Researcher: The target is a BTB domain-containing protein from Cellia: MCKGFHSLQRDGQMVDVTIAAGGKIFKAHKLVLSVCSPYFQKIFLEHPSQHPILFMTDVNSHHMAGLLDFMYSGQVNVKYEDLPNFLKVAEALQVKGLHGEVGSLPVRTRRR

The starting antibody Fv, with heavy (HC) and light (LC) chains each numbered sequentially, is: VH: EVQLQQSGAELVKPGASVKLSCTSSGFTISRYFIQWVKQRPEEGLEWIGRIHSGIGYTKYDPKFQGKATITVDTSSNTAYLQLNSLTSEDTALYYCTRGTRKKGVLFAYWGQGTLVTVSA VL: DIQMTQSPASLSASVGETVTITCRASGNIDGYLSWFQQKQGKSPQLLVYSASNLADGVPSRFSGSGSGTQYSLKINSLQPEDFGTYYCQHYVILPFTFGGGTKLEIK

Predicted structure:
Amino acid sequence: MCKGFHSLQRDGQMVDVTIAAGGKIFKAHKLVLSVCSPYFQKIFLEHPSQHPILFMTDVNSHHMAGLLDFMYSGQVNVKYEDLPNFLKVAEALQVKGLHGEVGSLPVRTRRR
Amino acid sequence: EVQLQQSGAELVKPGASVKLSCTSSGFTISRYFIQWVKQRPEEGLEWIGRIHSGIGYTKYDPKFQGKATITVDTSSNTAYLQLNSLTSEDTALYYCTRGTRKKGVLFAYWGQGTLVTVSA
Amino acid sequence: DIQMTQSPASLSASVGETVTITCRASGNIDGYLSWFQQKQGKSPQLLVYSASNLADGVPSRFSGSGSGTQYSLKINSLQPEDFGTYYCQHYVILPFTFGGGTKLEIK
Repeated sequence: MCKGFHSLQRDGQMVDVTIAAGGKIFKAHKLVLSVCSPYFQKIFLEHPSQHPILFMTDVNSHHMAGLLDFMYSGQVNVKYEDLPNFLKVAEALQVKGLHGEVGSLPVRTRRR
Repeated sequence: EVQLQQSGAELVKPGASVKLSCTSSGFTISRYFIQWVKQRPEEGLEWIGRIHSGIGYTKYDPKFQGKATITVDTSSNTAYLQLNSLTSEDTALYYCTRGTRKKGVLFAYWGQGTLVTVSA
Repeated sequence: DIQMTQSPASLSASVGETVTITCRASGNIDGYLSWFQQKQGKSPQLLVYSASNLADGVPSRFSGSGSGTQYSLKINSLQPEDFGTYYCQHYVILPFTFGGGTKLEIK
């Protein structure tokens, strides 16, 4: 993944989709989400809009932030006790490349 | 070295259930997914599902939802595959498999396979 | 779900020949593809991961290539130990699926 996309996303530059999850608002790029997730790609192709707003009812803000970090940077920190729930969300959103071995994935876990 | 030792062949009647085991040696399984693969001669290989051995998280191919249940006992380093409501379609060789920590290597170590024969 | 279509289903070749086996995915799998070899009566063995990376101990006469939805396994200078069945398998998203297999037989 190009390093520059994550900076643009964090700075809200050239963003064209808004995601509401767990009471927080995230802005992102449809192209990045579509490349990283067939789930998002289908939504954007079936509902072409300049700036759609997506409401993610069963995704808390921490999981959505983590998924965006993974899609943009290939890495994310997830607490060990939260890993099952994070993986469920990742699978529901069909996030590519997150479904391998935990130790072989660019996912850092924290045990506290 | 890393080995996956599977339980012996099973001969079972239609409608019954069977529970297959896969015991790991050489490493503890708690940090790995243990995956199960079905092989029928005419159908090739089919991914059944997997369990993260340390946290108990499971995922199945939709075709095996309700048919298969994957569990793990970390104290015995053993994963299990339970098959319910057996029919002749379930007659197959069943493998357990594990990856490595190398990115993209998800199916590196394979058990020897357990033959399940469903016969009236 | 992503379907893997593998061709040919069977192939006869002589020792020393070069063969190519292909896999087509029903959706973009972005190089998240493995190749396996299975000899008669044995468990599958990993040959290639990430489309083009050889697994440890695999001879350099094996090579994987491809991108997007189209992938190939090439075997140069076939050896007697190369005969068996070959499977491709994607791991881009769940569920993981295998191709139907290619049985490589000696002629």

Modeller: All structures and binding effects here are computed, not measured.

Researcher: What does HC Y32F + HC Y57G + LC I93T do?

Modeller: The variant is predicted to bind far worse, and has no reliable pose. Originally, HC Tyr57 in CDR-H2 rests against target Leu87 and Lys88 and hydrogen-bonds to Glu91, LC Ile93 meets target Gln94 and Lys96, and HC Tyr32 makes no stable contact. Losing the Tyr57 ring could be costly, but the mutations' effects cannot be separated.

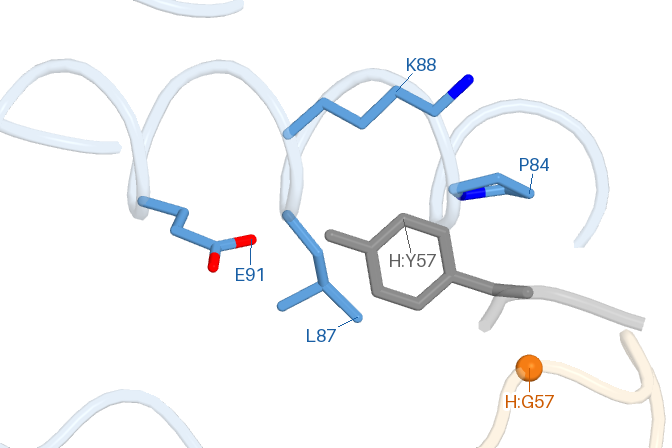
HC Y57G near target Leu87, Lys88 and Glu91, with the old side chain gray, the new orange and target residues blue. Each close-up shows one of several predicted models, with close polar atoms joined by dashes; the text follows the consensus of the predictions, so the two can differ.

Researcher: And LC I93L alone?

Modeller: It is predicted to bind better and becomes the running best. This CDR-L3 residue still lies against target Gln94 and Lys96, while the pose shifts. Leucine branches farther from the backbone and may fit more comfortably, though the contacts do not explain the gain.

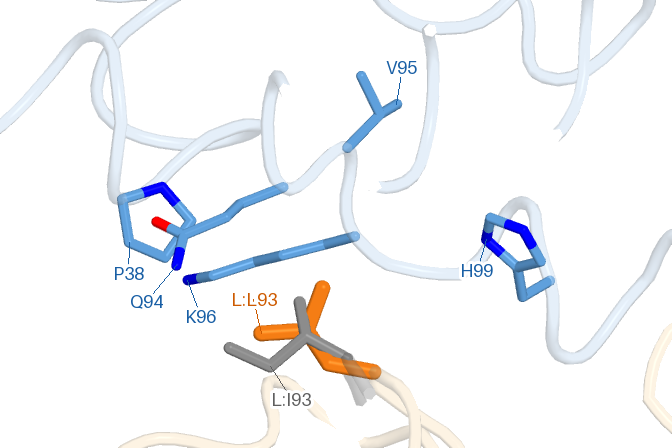
LC I93L near target Gln94, Val95 and Lys96.

Researcher: What about adding HC I55M?

Modeller: This variant is also predicted to bind better, so both mutations carry forward. In CDR-H2, isoleucine touches target Tyr80, Leu83 and Pro84; methionine reaches Glu81 in place of Leu83. Its flexible, unbranched chain may follow the helix surface more closely.

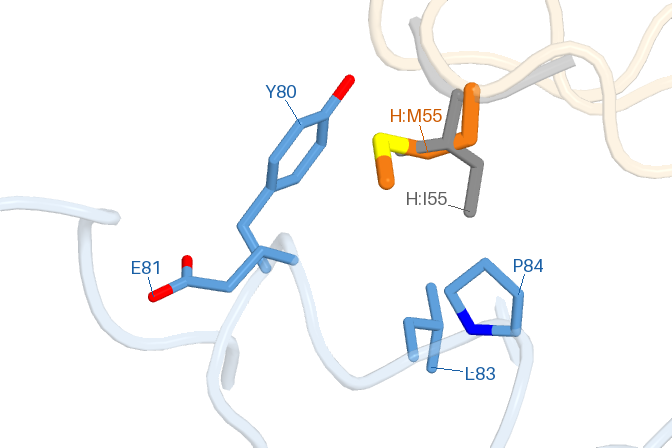
HC I55M beside target Tyr80, Glu81, Leu83 and Pro84.

Researcher: How does HC K59Y + HC K103R + LC D30L fare?

Modeller: It is predicted to bind much worse, with no dependable pose. In the running best, HC Lys59 forms a salt bridge with target Glu91, HC Lys103 with target Glu101, and LC Asp30 with target Lys96. Arginine keeps its charge, but tyrosine and leucine cannot form these pairs, which may account for the loss.

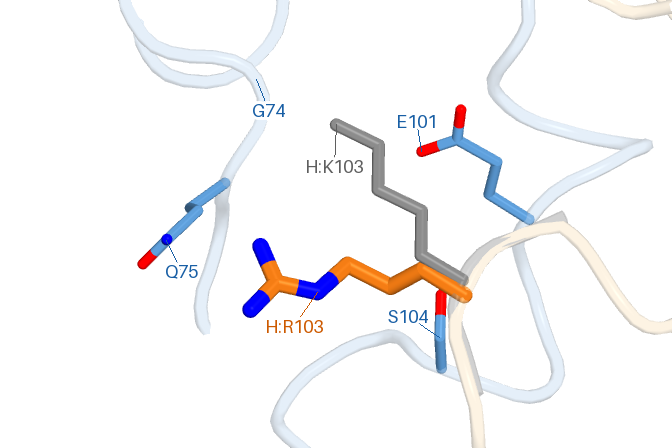
HC K103R, overlaid on the earlier pose, near target Gly74, Glu101 and Ser104.

Researcher: What if the only mutation is LC D30T?

Modeller: That variant is predicted to bind worse. The CDR-L1 salt bridge to target Lys96 gives way to a glancing contact. Threonine is polar but neutral, so the negative charge seems to be what matters.

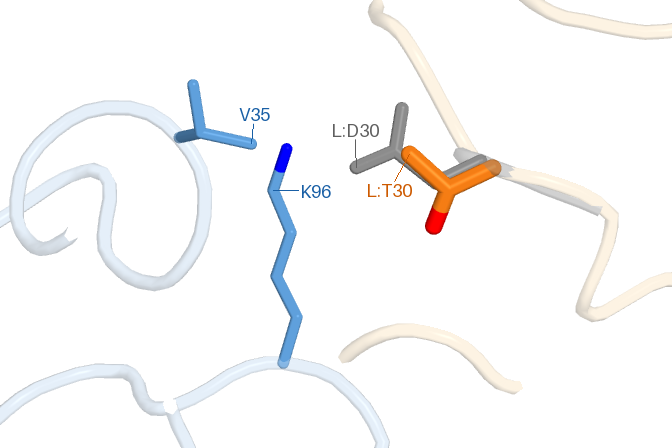
LC D30T near target Val35 and Lys96.

Researcher: What happens with HC F33Y?

Modeller: The Fv is predicted to bind worse. Phenylalanine in CDR-H1 sits against target Val102, whereas tyrosine only brushes Val102 and Leu87. These hydrocarbon side chains offer a hydroxyl no partner, which may keep the ring from settling.

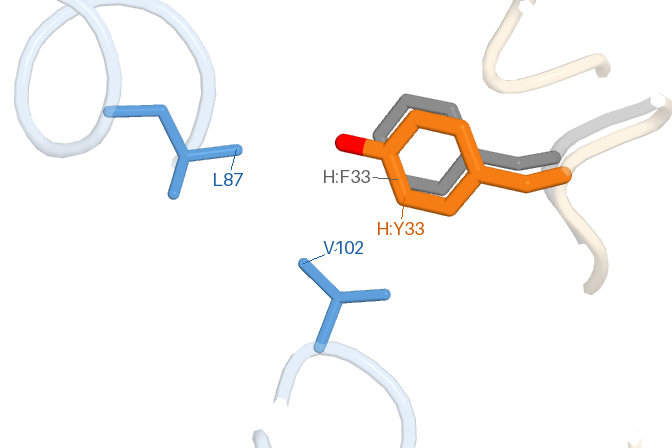
HC F33Y beside target Leu87 and Val102.

Researcher: And HC F33V + LC L93T + LC F96R?

Modeller: Together they give a variant predicted to bind far worse. The pose moves, and HC Val33 meets target Glu101 instead of Val102. LC Thr93 only grazes target Gln94, and LC Arg96 trades packing on target Gly100 for a hydrogen bond to the His99 backbone. Reduced hydrophobic packing is a plausible cause, but no single mutation can be blamed.

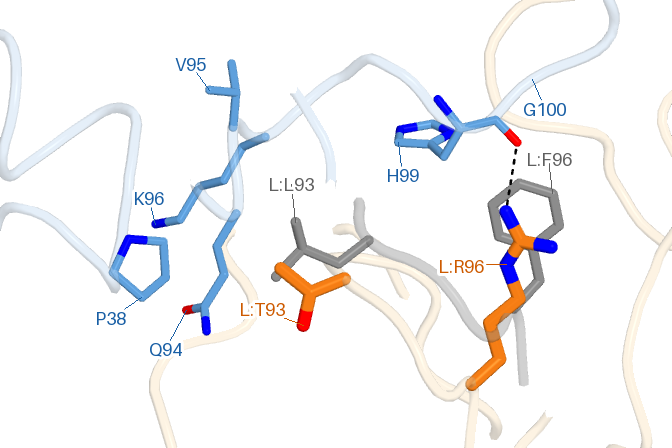
LC L93T + LC F96R near target Gln94, Lys96, His99 and Gly100.

Researcher: What does LC V92E do?

Modeller: It is predicted to bind much worse. Like valine, glutamate in this CDR-L3 position lies against target Lys96 and keeps a backbone hydrogen bond with Gly97, while LC Tyr32 loses touch with target Glu101. No salt bridge to Lys96 appears, so the charge may be partly buried without compensation. The modest contact changes do not explain so large a drop.

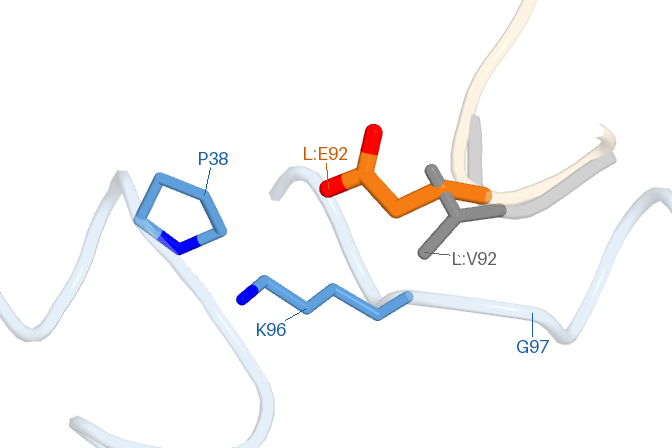
LC V92E near target Pro38, Lys96 and Gly97.

Researcher: How about LC L94F?

Modeller: That variant is predicted to bind about as well as the running best, and leucine stays. The CDR-L3 ring keeps leucine's contact with target His99 and also reaches Glu91. There seems to be room for a larger hydrophobic residue, but no clear reward.

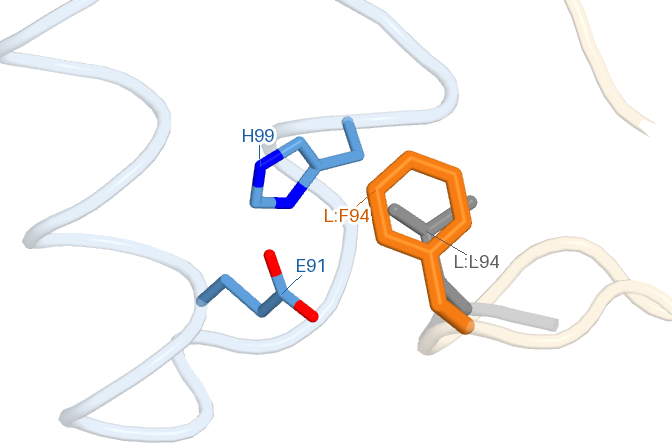
LC L94F beside target Glu91 and His99.

Researcher: And LC Y32L?

Modeller: With leucine there, the Fv is predicted to bind worse. The CDR-L1 tyrosine spans target Lys96, Gly97 and Glu101; leucine loses Lys96 and scarcely reaches the others. A broad, flat ring probably covers this glycine-centred stretch better than a short, branched chain.

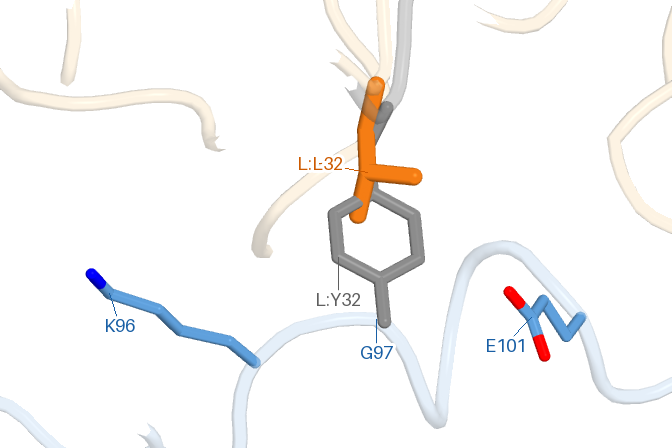
LC Y32L near target Lys96, Gly97 and Glu101.

Researcher: What comes of HC Y57Q?

Modeller: It is predicted to bind worse. Tyrosine lies across target Pro84, Leu87 and Lys88, while glutamine keeps only Pro84, hydrogen-bonding to its backbone. The pose shifts too, and HC Met55 leaves target Tyr80. The new bond apparently cannot replace the ring's coverage of the helix.

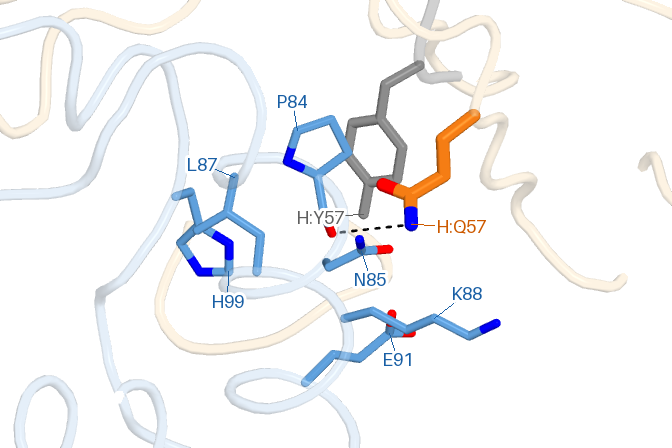
HC Y57Q near target Pro84, Leu87 and Lys88.

Researcher: What about HC F33Y + HC L106R + LC V92N?

Modeller: This combination is predicted to bind far worse, and its pose is too uncertain to read contacts from. It puts polar groups where HC Phe33 meets target Val102, HC Leu106 meets target Gly100, and LC Val92 meets target Lys96. HC F33Y is already unfavorable alone, and the others may add to its cost.

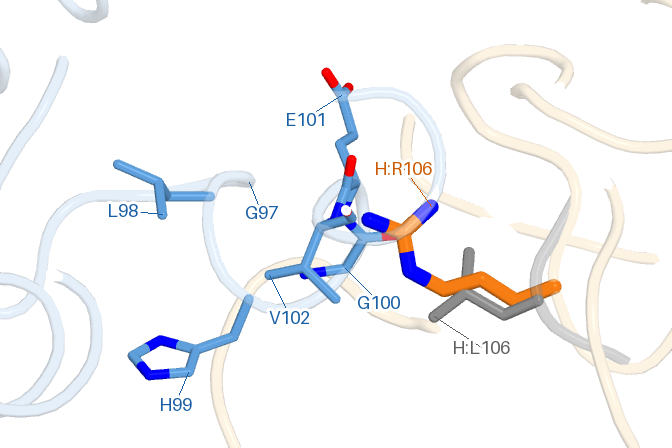
HC L106R, overlaid on the earlier pose, near target His99, Gly100 and Glu101.

Researcher: And HC L106R by itself?

Modeller: The variant is predicted to bind worse. Leucine in CDR-H3 simply rests on target Gly100. Arginine keeps that contact and adds a hydrogen bond to the Gly100 backbone and a salt bridge with Glu101, although HC His52 loses target Tyr80. Stripping water from the charged group may cost more than the new bonds return.

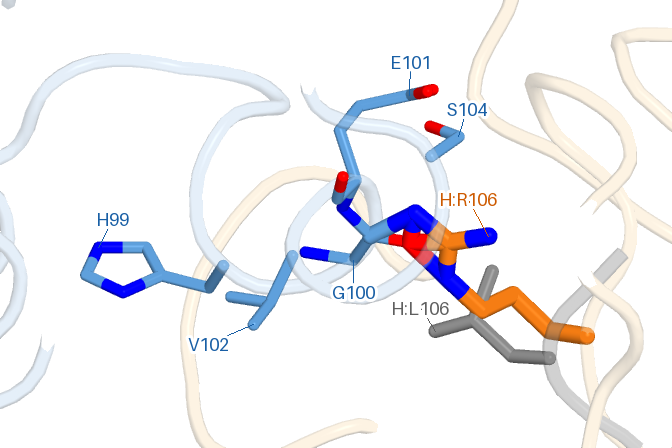
HC L106R beside target Gly100 and Glu101.

Researcher: How does LC Y32R compare with the running best?

Modeller: It is predicted to bind far worse. Arginine touches target Gly97 and forms a salt bridge with Glu101, but gives up tyrosine's packing against Lys96. As with leucine, the missing ring probably matters, and a positive charge near target Lys96 may add repulsion.

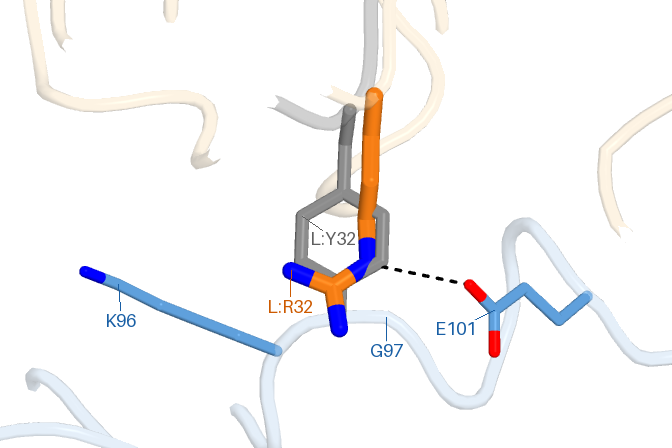
LC Y32R near target Lys96, Gly97 and Glu101.

Researcher: What does HC G54L do?

Modeller: It yields a variant predicted to bind worse. Glycine in CDR-H2 hardly meets target Tyr80, whereas leucine packs against it; elsewhere, LC Tyr32 loses target Glu101. The added packing does not explain the result, but the loop may need glycine's backbone freedom.

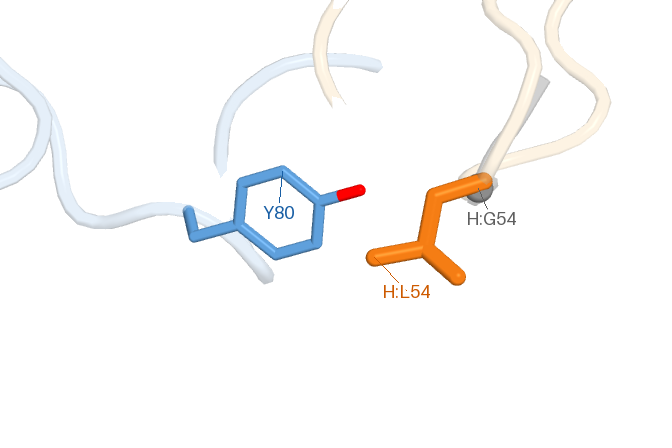
HC G54L beside target Tyr80.

Researcher: And LC F96G?

Modeller: This one is predicted to bind worse. The CDR-L3 phenylalanine touches target Gly100, while glycine makes no lasting contact, and HC Arg50 loses its hydrogen bond to the target His99 backbone. New hydrogen bonds form elsewhere, but they apparently cannot offset the gap left by the ring.

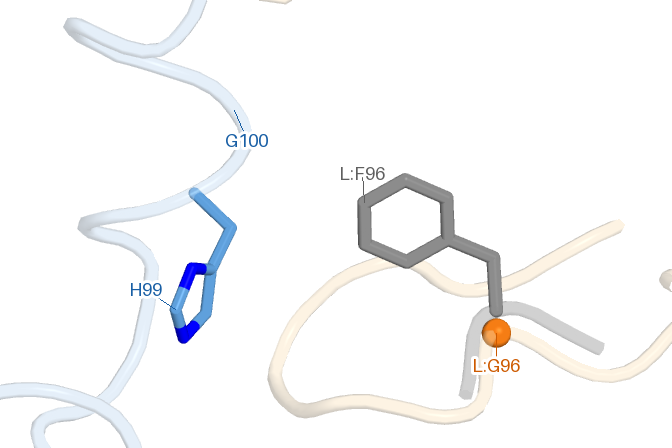
LC F96G near target His99 and Gly100.

Researcher: What happens with HC R31E + HC I34M + HC H52F?

Modeller: The variant is predicted to bind better and becomes the running best. HC His52 in CDR-H2 touches only target Tyr80, whereas phenylalanine also covers Leu83 and Pro84, and HC Phe33 gains target Leu83 and Leu87. In CDR-H1, HC Glu31 skims target Tyr80 and Arg108, where arginine skims Tyr80 and Val107; HC residue 34 has no stable contact either way. A fuller hydrophobic cluster is a plausible explanation, perhaps helped by a negative charge near target Arg108, but no mutation is isolated.

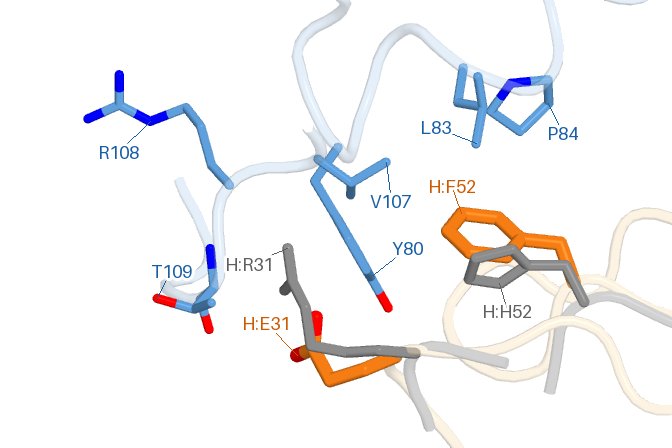
HC H52F + HC R31E near target Tyr80, Leu83, Pro84 and Arg108.

Researcher: Which design is best overall?

Modeller: That one, carrying HC R31E + HC I34M + HC H52F + HC I55M + LC I93L. It is predicted to bind far better than the start, with a confidently modelled interface.

Its sequence is: VH: EVQLQQSGAELVKPGASVKLSCTSSGFTISEYFMQWVKQRPEEGLEWIGRIFSGMGYTKYDPKFQGKATITVDTSSNTAYLQLNSLTSEDTALYYCTRGTRKKGVLFAYWGQGTLVTVSA VL: DIQMTQSPASLSASVGETVTITCRASGNIDGYLSWFQQKQGKSPQLLVYSASNLADGVPSRFSGSGSGTQYSLKINSLQPEDFGTYYCQHYVLLPFTFGGGTKLEIK

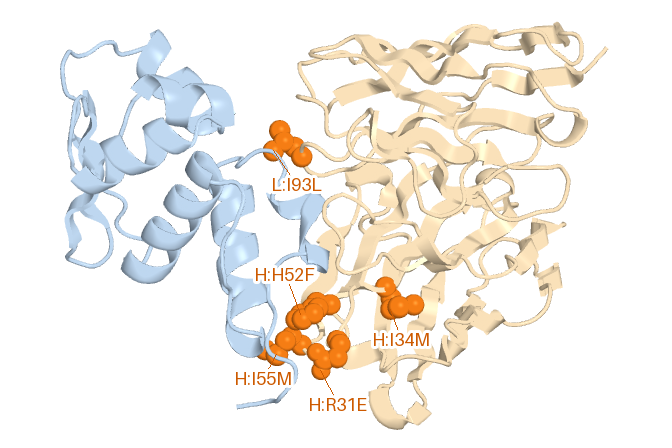
The final complex, with the target pale blue, the binder pale orange and side chains that differ from the start as orange spheres.

Researcher: So what does this target want from a binder?

Modeller: The predictions favor hydrophobic and aromatic coverage of the target surface formed by Tyr80, Leu83, Pro84, Leu87 and Val102, supplied by HC Phe33, Phe52, Met55 and Tyr57. Along the target stretch from Gln94 to Gly100, they favor rings at LC Tyr32 and Phe96 and aliphatic chains at LC Val92, LC Leu93 and HC Leu106. LC position 94 accepts leucine or phenylalanine.

Among polar contacts, they favor a negative charge at LC Asp30 facing target Lys96. The final model also pairs HC Lys59 with target Glu91 and hydrogen-bonds HC Arg50 to target His99, though neither binder residue is varied alone.

They argue against removing the rings at HC Tyr57, LC Tyr32 and LC Phe96, adding a hydroxyl to HC Phe33, or putting a bulky residue at HC Gly54. They also disfavor replacing the packing residues LC Val92, LC Tyr32 and HC Leu106 with charged ones, even when a new salt bridge forms.